Substitutions in a minibinder against a bacterial peroxiredoxin

The target was a bacterial peroxiredoxin: MSGLLIVAATGPADATRASIPFHIAANGAGPANVEVAIAFAGDSIDLLKTEVSAGVRGVGIPPLTDLLSKCAAQQIRFYV

The starting binder was: SLEELKKFLREHAERFGGEIGKIFEDMLEAVKKGPEPKAPPGPDTVPVPKNMTFEEIEKFLREKRPELFQ

Modelled complex:
Amino acid sequence: MSGLLIVAATGPADATRASIPFHIAANGAGPANVEVAIAFAGDSIDLLKTEVSAGVRGVGIPPLTDLLSKCAAQQIRFYV
Amino acid sequence: SLEELKKFLREHAERFGGEIGKIFEDMLEAVKKGPEPKAPPGPDTVPVPKNMTFEEIEKFLREKRPELFQ
Repeated sequence: MSGLLIVAATGPADATRASIPFHIAANGAGPANVEVAIAFAGDSIDLLKTEVSAGVRGVGIPPLTDLLSKCAAQQIRFYV
Repeated sequence: SLEELKKFLREHAERFGGEIGKIFEDMLEAVKKGPEPKAPPGPDTVPVPKNMTFEEIEKFLREKRPELFQ
């Protein structure tokens, strides 16, 4: 079965851009029952550190820690 | 459904505008082309096991890819 692959490439320096892949996955694809996975590249790998992700909140987007918890709860596959 | 995801992306593209709106618009265009296979693994990527909380994922990666956490 095919699904959507989202590449996360933006790190914590741009909180809104960094959060977008996770927002789409958890709040877009999940409710739509669209299978999705996230691949981490570049600076986005830093978001996997709890001390980093705790400080990330994009404009008009939920806090990154909430998004990451939802991704994990929805069993979205991460490729690191 | 894919149509629900497209609606989500379109609404966000309209809401944000600018560069952020463009990101959502670009994703909408990619979704319109059709679903892609699940990520082809690169030679250096590690698939993270399912059924983990985010704290467990971080711990797993600290063990498997410690170089990322220097």

Every structure and outcome described here was computed, and none came from a binding measurement.

The first design changed E to L at position 4, in binder helix 1, and P to E at position 47, in the long loop. It ranked higher and became the baseline. Leucine kept the contact with target A32, while glutamate added target R77 to proline's contact with Y79. Charge complementarity may have helped, but neither substitution was tested alone.

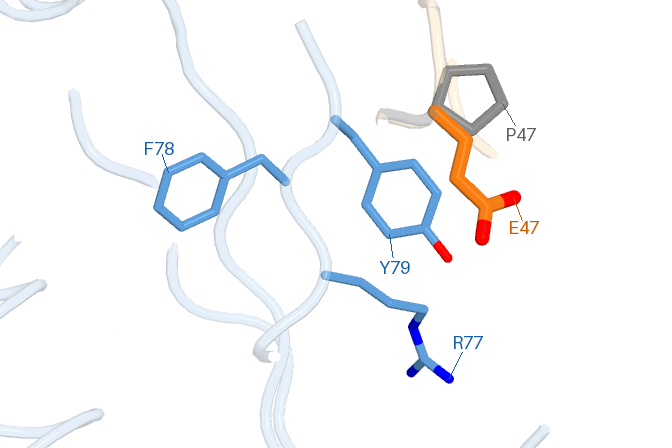
P to E at position 47 beside target R77, F78 and Y79, with the old side chain gray, the new one orange and target residues blue. These views use one predicted model apiece and draw its polar contacts as dashes; some don't hold up in repeat predictions, and the text doesn't count them.

Two loop substitutions, T to A at position 45 and N to G at position 51, were predicted to be neutral and were not kept. Packing against target Y79 and V80 dwindled and a hydrogen bond to Q75 disappeared, suggesting that these interactions contributed little.

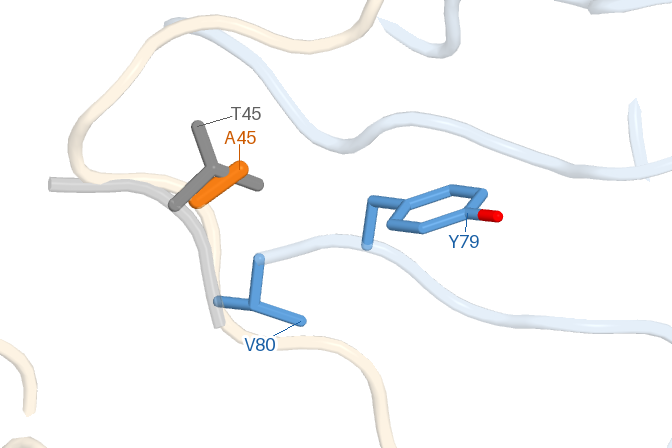
T to A at position 45, with target Y79 and V80.

Changing K to R at position 59, in helix 3, left the ranking about level, and the baseline stood. Neither side chain made lasting contact with the target.

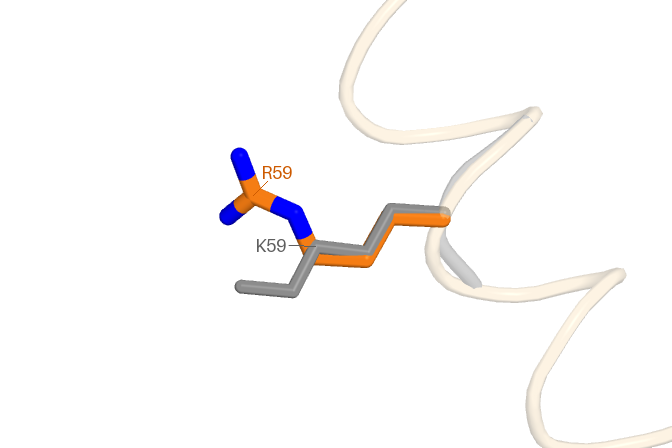
K to R at position 59, with no target residue near enough to draw.

The predicted effect of K to E at position 38, in the long loop, was negligible, so lysine stayed. It had rested against target M1, whereas glutamate only grazed M1, R77 and Y79, apparently gaining nothing from the nearby positive charge.

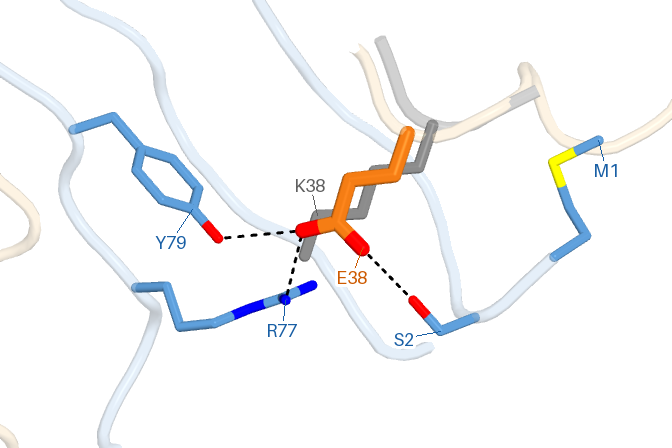
K to E at position 38, with target M1, S2, R77 and Y79.

In helix 2, E to H at position 19 and I to T at position 23 ranked about even with the baseline and were dropped. Histidine traded a salt bridge with target R17 for a hydrogen bond to D14. Threonine hydrogen-bonded to target R17, where isoleucine had packed, and still touched target I20. The new polar contacts may have offset the losses.

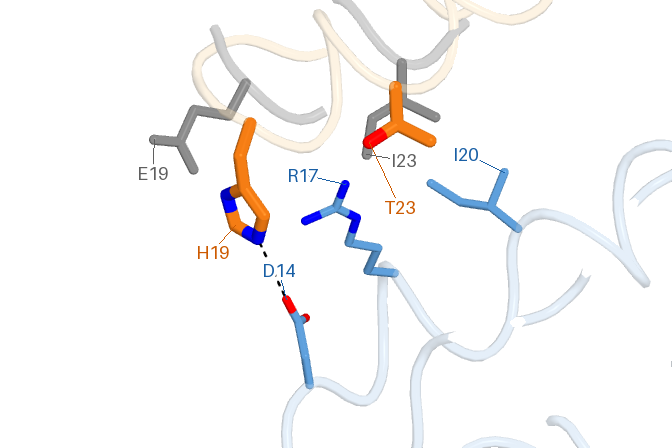
I to T at position 23 and E to H at position 19, with target D14, R17 and I20.

A design with F to R at position 8, in helix 1, and F to Y at position 24, in helix 2, ranked far lower and was discarded. Binder F8 had covered target H23, I24, N27 and G28, and binder F24 had met target I20 and I24. The new complex could not be modelled reliably, so a penalty for adding polarity to this largely nonpolar patch was only an inference.

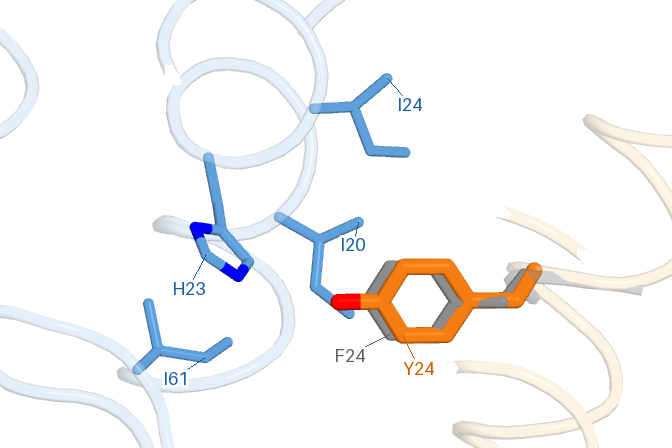
F to Y at position 24, with target I20, H23, I24 and I61.

Pairing F to N at position 8 with L to T at position 9 was predicted to be strongly deleterious, and the baseline held. Both original helix 1 residues had touched target I24. Smaller polar groups would probably cover it poorly, although no dependable binding geometry emerged to show this.

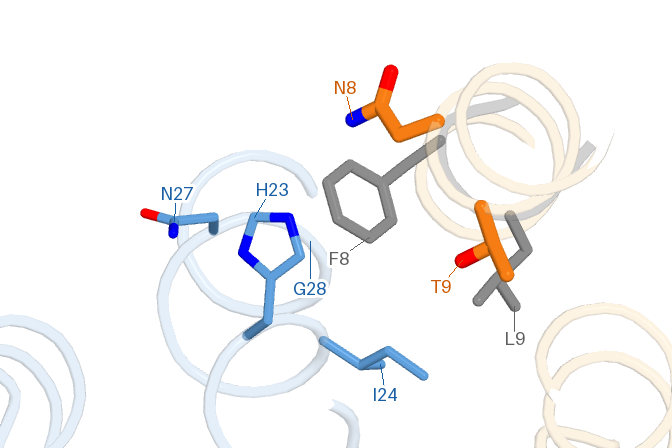
F to N at position 8 and L to T at position 9, with target H23, I24, N27 and G28.

With I to Y at position 20 and A to R at position 30, both in helix 2, the design was predicted to bind better and became the baseline. Tyrosine preserved packing against target T16 and I20, extended it to D14 and R17, and hydrogen-bonded to D14. Where alanine had made no stable contact, the longer arginine hydrogen-bonded to the backbone of target L5. Greater reach at either position could have explained the gain.

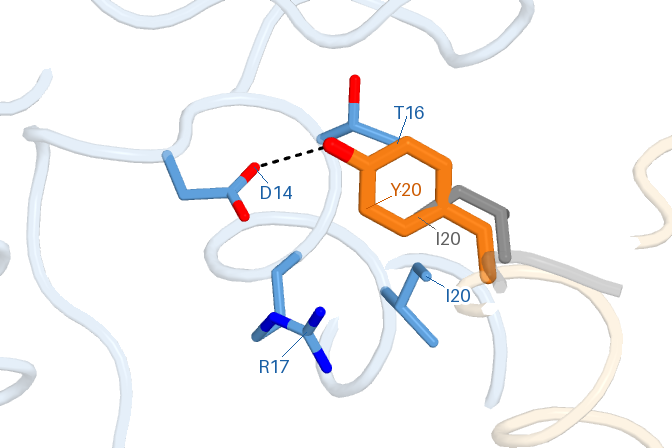
I to Y at position 20, with target D14, T16, R17 and I20.

Combining F to Y at position 24 with E to F at position 58, in helix 3, was expected to hurt greatly, and neither was retained. Tyrosine still met target I20 and I24 but lost H23. Phenylalanine lay against target L48 and K49, giving up glutamate's hydrogen bonds to the side chain and backbone of T50. That loss, or a hydroxyl among nonpolar residues, may have been responsible.

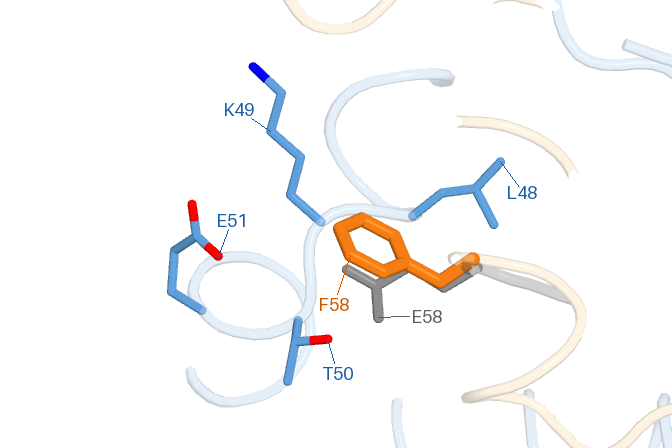
E to F at position 58, with target L48, K49, T50 and E51.

The next design, E to V at position 19 with K to F at loop position 50, ranked lower and was set aside. Valine could not form the salt bridge with target R17. Phenylalanine removed a positive charge beside target R77 and packed against Q75 and R77, but any benefit appeared to be outweighed.

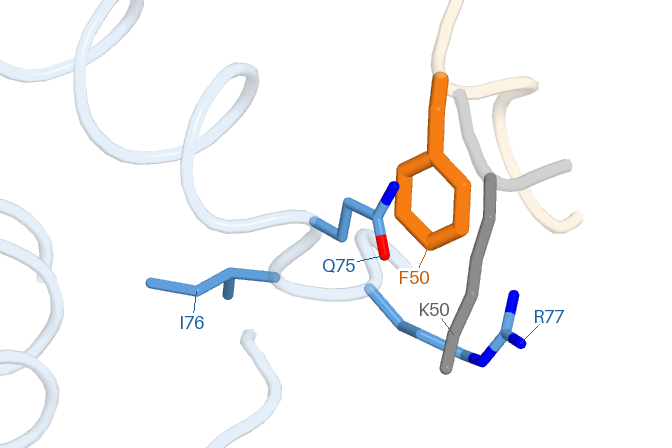
K to F at position 50, with target Q75, I76 and R77.

For L to S at position 9 with F to L at position 24, the predicted effect was strongly negative, leaving the baseline in place. Serine lost target I24, while leucine kept it but lost target I20 and H23. Binder Y20 also parted from target D14, suggesting that reduced hydrophobic bulk disturbed neighboring contacts.

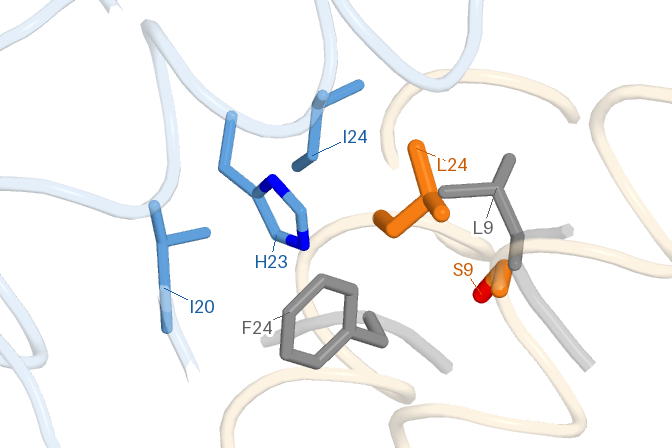
F to L at position 24 and L to S at position 9, with target I20, H23 and I24.

In the long loop, K to S at position 38 and E to F at position 47 were together expected to hurt and were not adopted. Serine lost target S2 and only brushed M1. Phenylalanine still lay against target R77 and Y79 but could not replace glutamate's salt bridge to R77, a plausible cost.

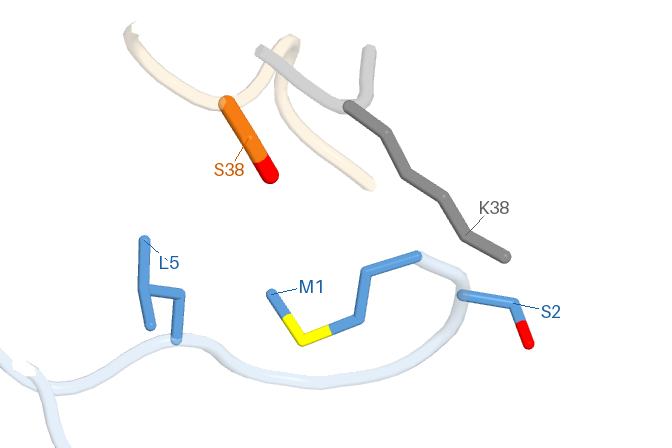
K to S at position 38, with target M1, S2 and L5.

Substituting F to N at position 8 and F to V at position 54, in helix 3, was predicted to be neutral, and the baseline remained. Asparagine merely skimmed target N27 and G28. Valine kept target L68 and exchanged L48 and F78 for T50. The contacts did not explain this tolerance, which hinted that position 9 mattered in the earlier design with the same asparagine.

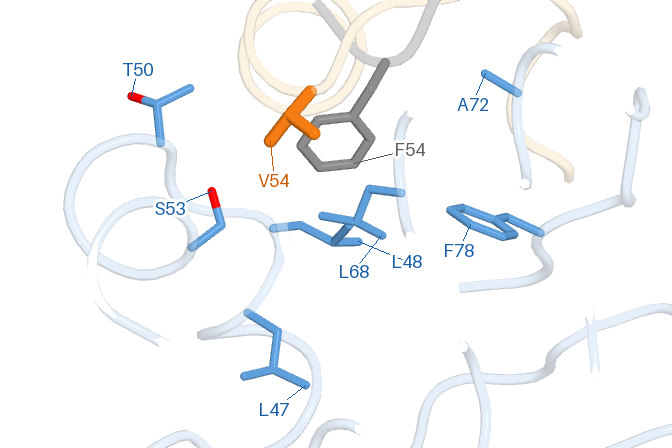
F to V at position 54, with nearby target residues including L48, T50, L68 and F78.

On its own, K to G at position 50 ranked lower, so lysine was kept. Glycine removed the like-charge pairing with target R77 but also the packing against it, and binder E47 stopped packing there too. Lysine's long chain may have been worth more than its charge cost, or glycine may have loosened the loop.

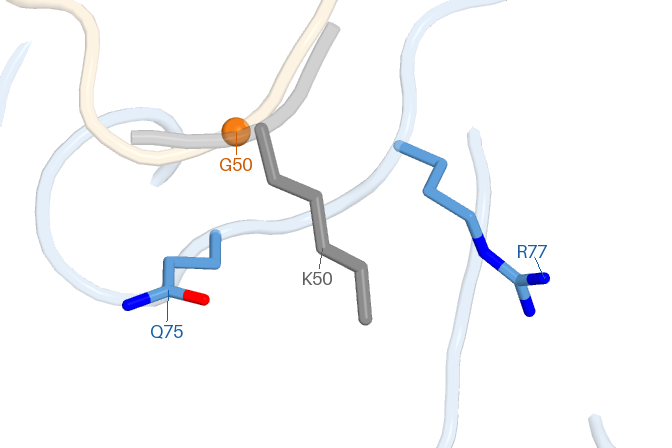
K to G at position 50, with target Q75 and R77.

A binder with R to Q at position 62, in helix 3, was predicted to bind worse and was dropped. Uncharged glutamine lost the salt bridge to target E51, while binder F54 and F69 lost packing against target F78 and L48, respectively. The bridge was probably only part of the explanation, since an earlier neutral design had also lacked it.

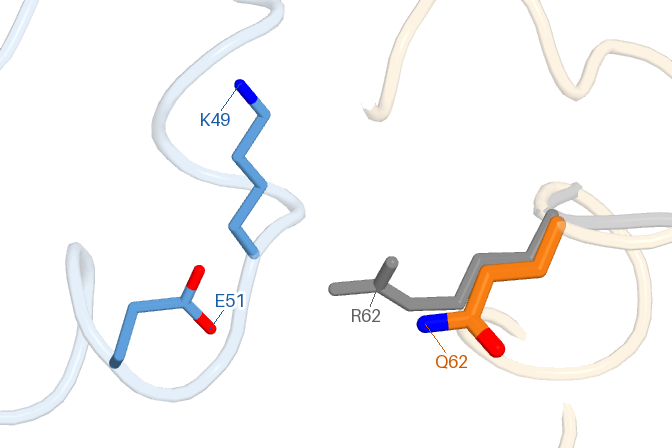
R to Q at position 62, with target K49 and E51.

Together, F to E at position 8 and R to F at position 65, in the terminal loop, had a negative predicted effect and were discarded. Neither new residue engaged the target steadily. Lost packing around target I24, the lost hydrogen bond to the backbone of target V80, or both could have mattered.

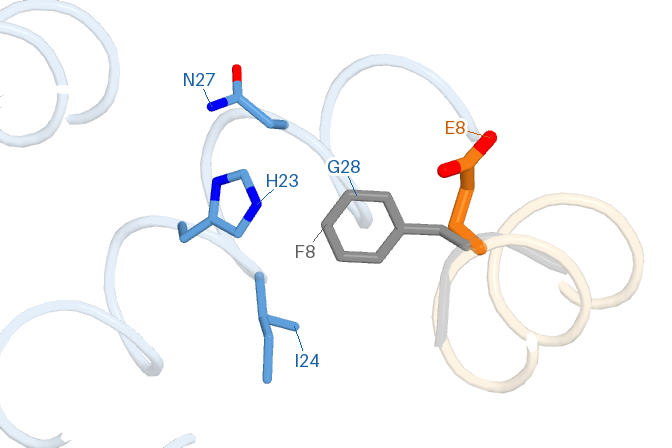
F to E at position 8, with target H23, I24, N27 and G28.

Introducing E to W at position 19 and L to Y at position 61, in helix 3, was predicted to be deleterious, and the baseline stood. Tryptophan forfeited the salt bridge with target R17. Tyrosine kept leucine's contacts with target L48 and V80, but binder R65 lost its hydrogen bond to V80, perhaps through crowding.

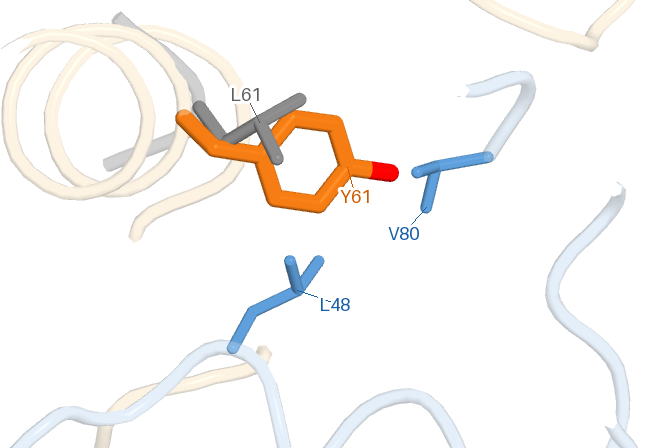
L to Y at position 61, with target L48 and V80.

Changing K to I at position 38 ranked far higher and gave a new baseline. Lysine had touched only target M1 and S2. Isoleucine also packed against target G3, L4, E35 and V36, and main-chain hydrogen bonds formed from binder I38 to target M1 and from binder E36 to target G3. The branched hydrophobic side chain probably helped settle the loop along the target's N terminus, something neither glutamate nor serine had done.

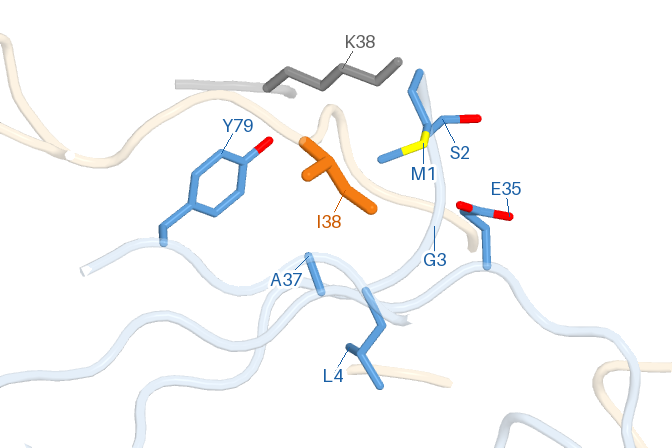
K to I at position 38, with the old binder laid onto the new pose beside target M1, S2, G3, L4, E35, A37 and Y79.

That design was the best overall and ranked far higher than the start. It carried L4, Y20, R30, I38 and E47: SLELLKKFLREHAERFGGEYGKIFEDMLERVKKGPEPIAPPGPDTVEVPKNMTFEEIEKFLREKRPELFQ

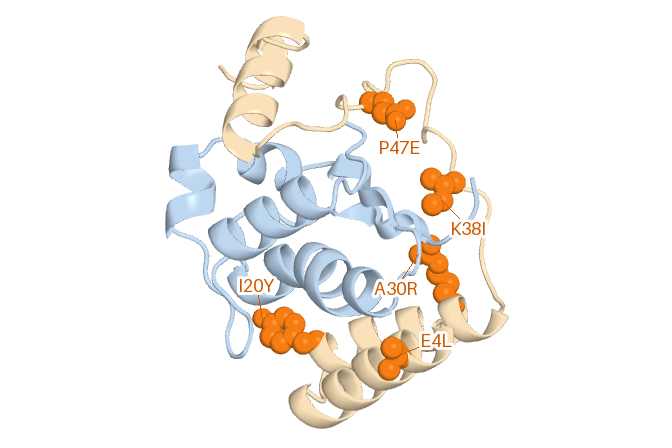
The final complex, with the target pale blue, the binder pale orange and side chains that differ from the start as orange spheres.

The predictions most clearly favored isoleucine at binder position 38, against the target's N terminus. They also favored keeping hydrophobic L9 and F24 over target I24: every design altering either ranked far lower, although each carried a second substitution. Binder F8 covered the same patch but was replaceable in one combination. Binder Y20 with R30, and L4 with E47, were supported as pairs, the first adding hydrogen bonds and the second placing an acid beside target R77.

Elsewhere, single substitutions supported keeping binder K50 beside target R77 and binder R62 opposite target E51. Paired substitutions suggested, less firmly, a polar partner for target R17 or D14 at position 19, and hydrogen-bonding side chains at positions 58 and 65 for target T50 and V80. The predictions disfavored glycine at position 50, smaller or more polar residues at positions 9 and 24, and designs that traded salt bridges or hydrogen bonds for nonpolar bulk.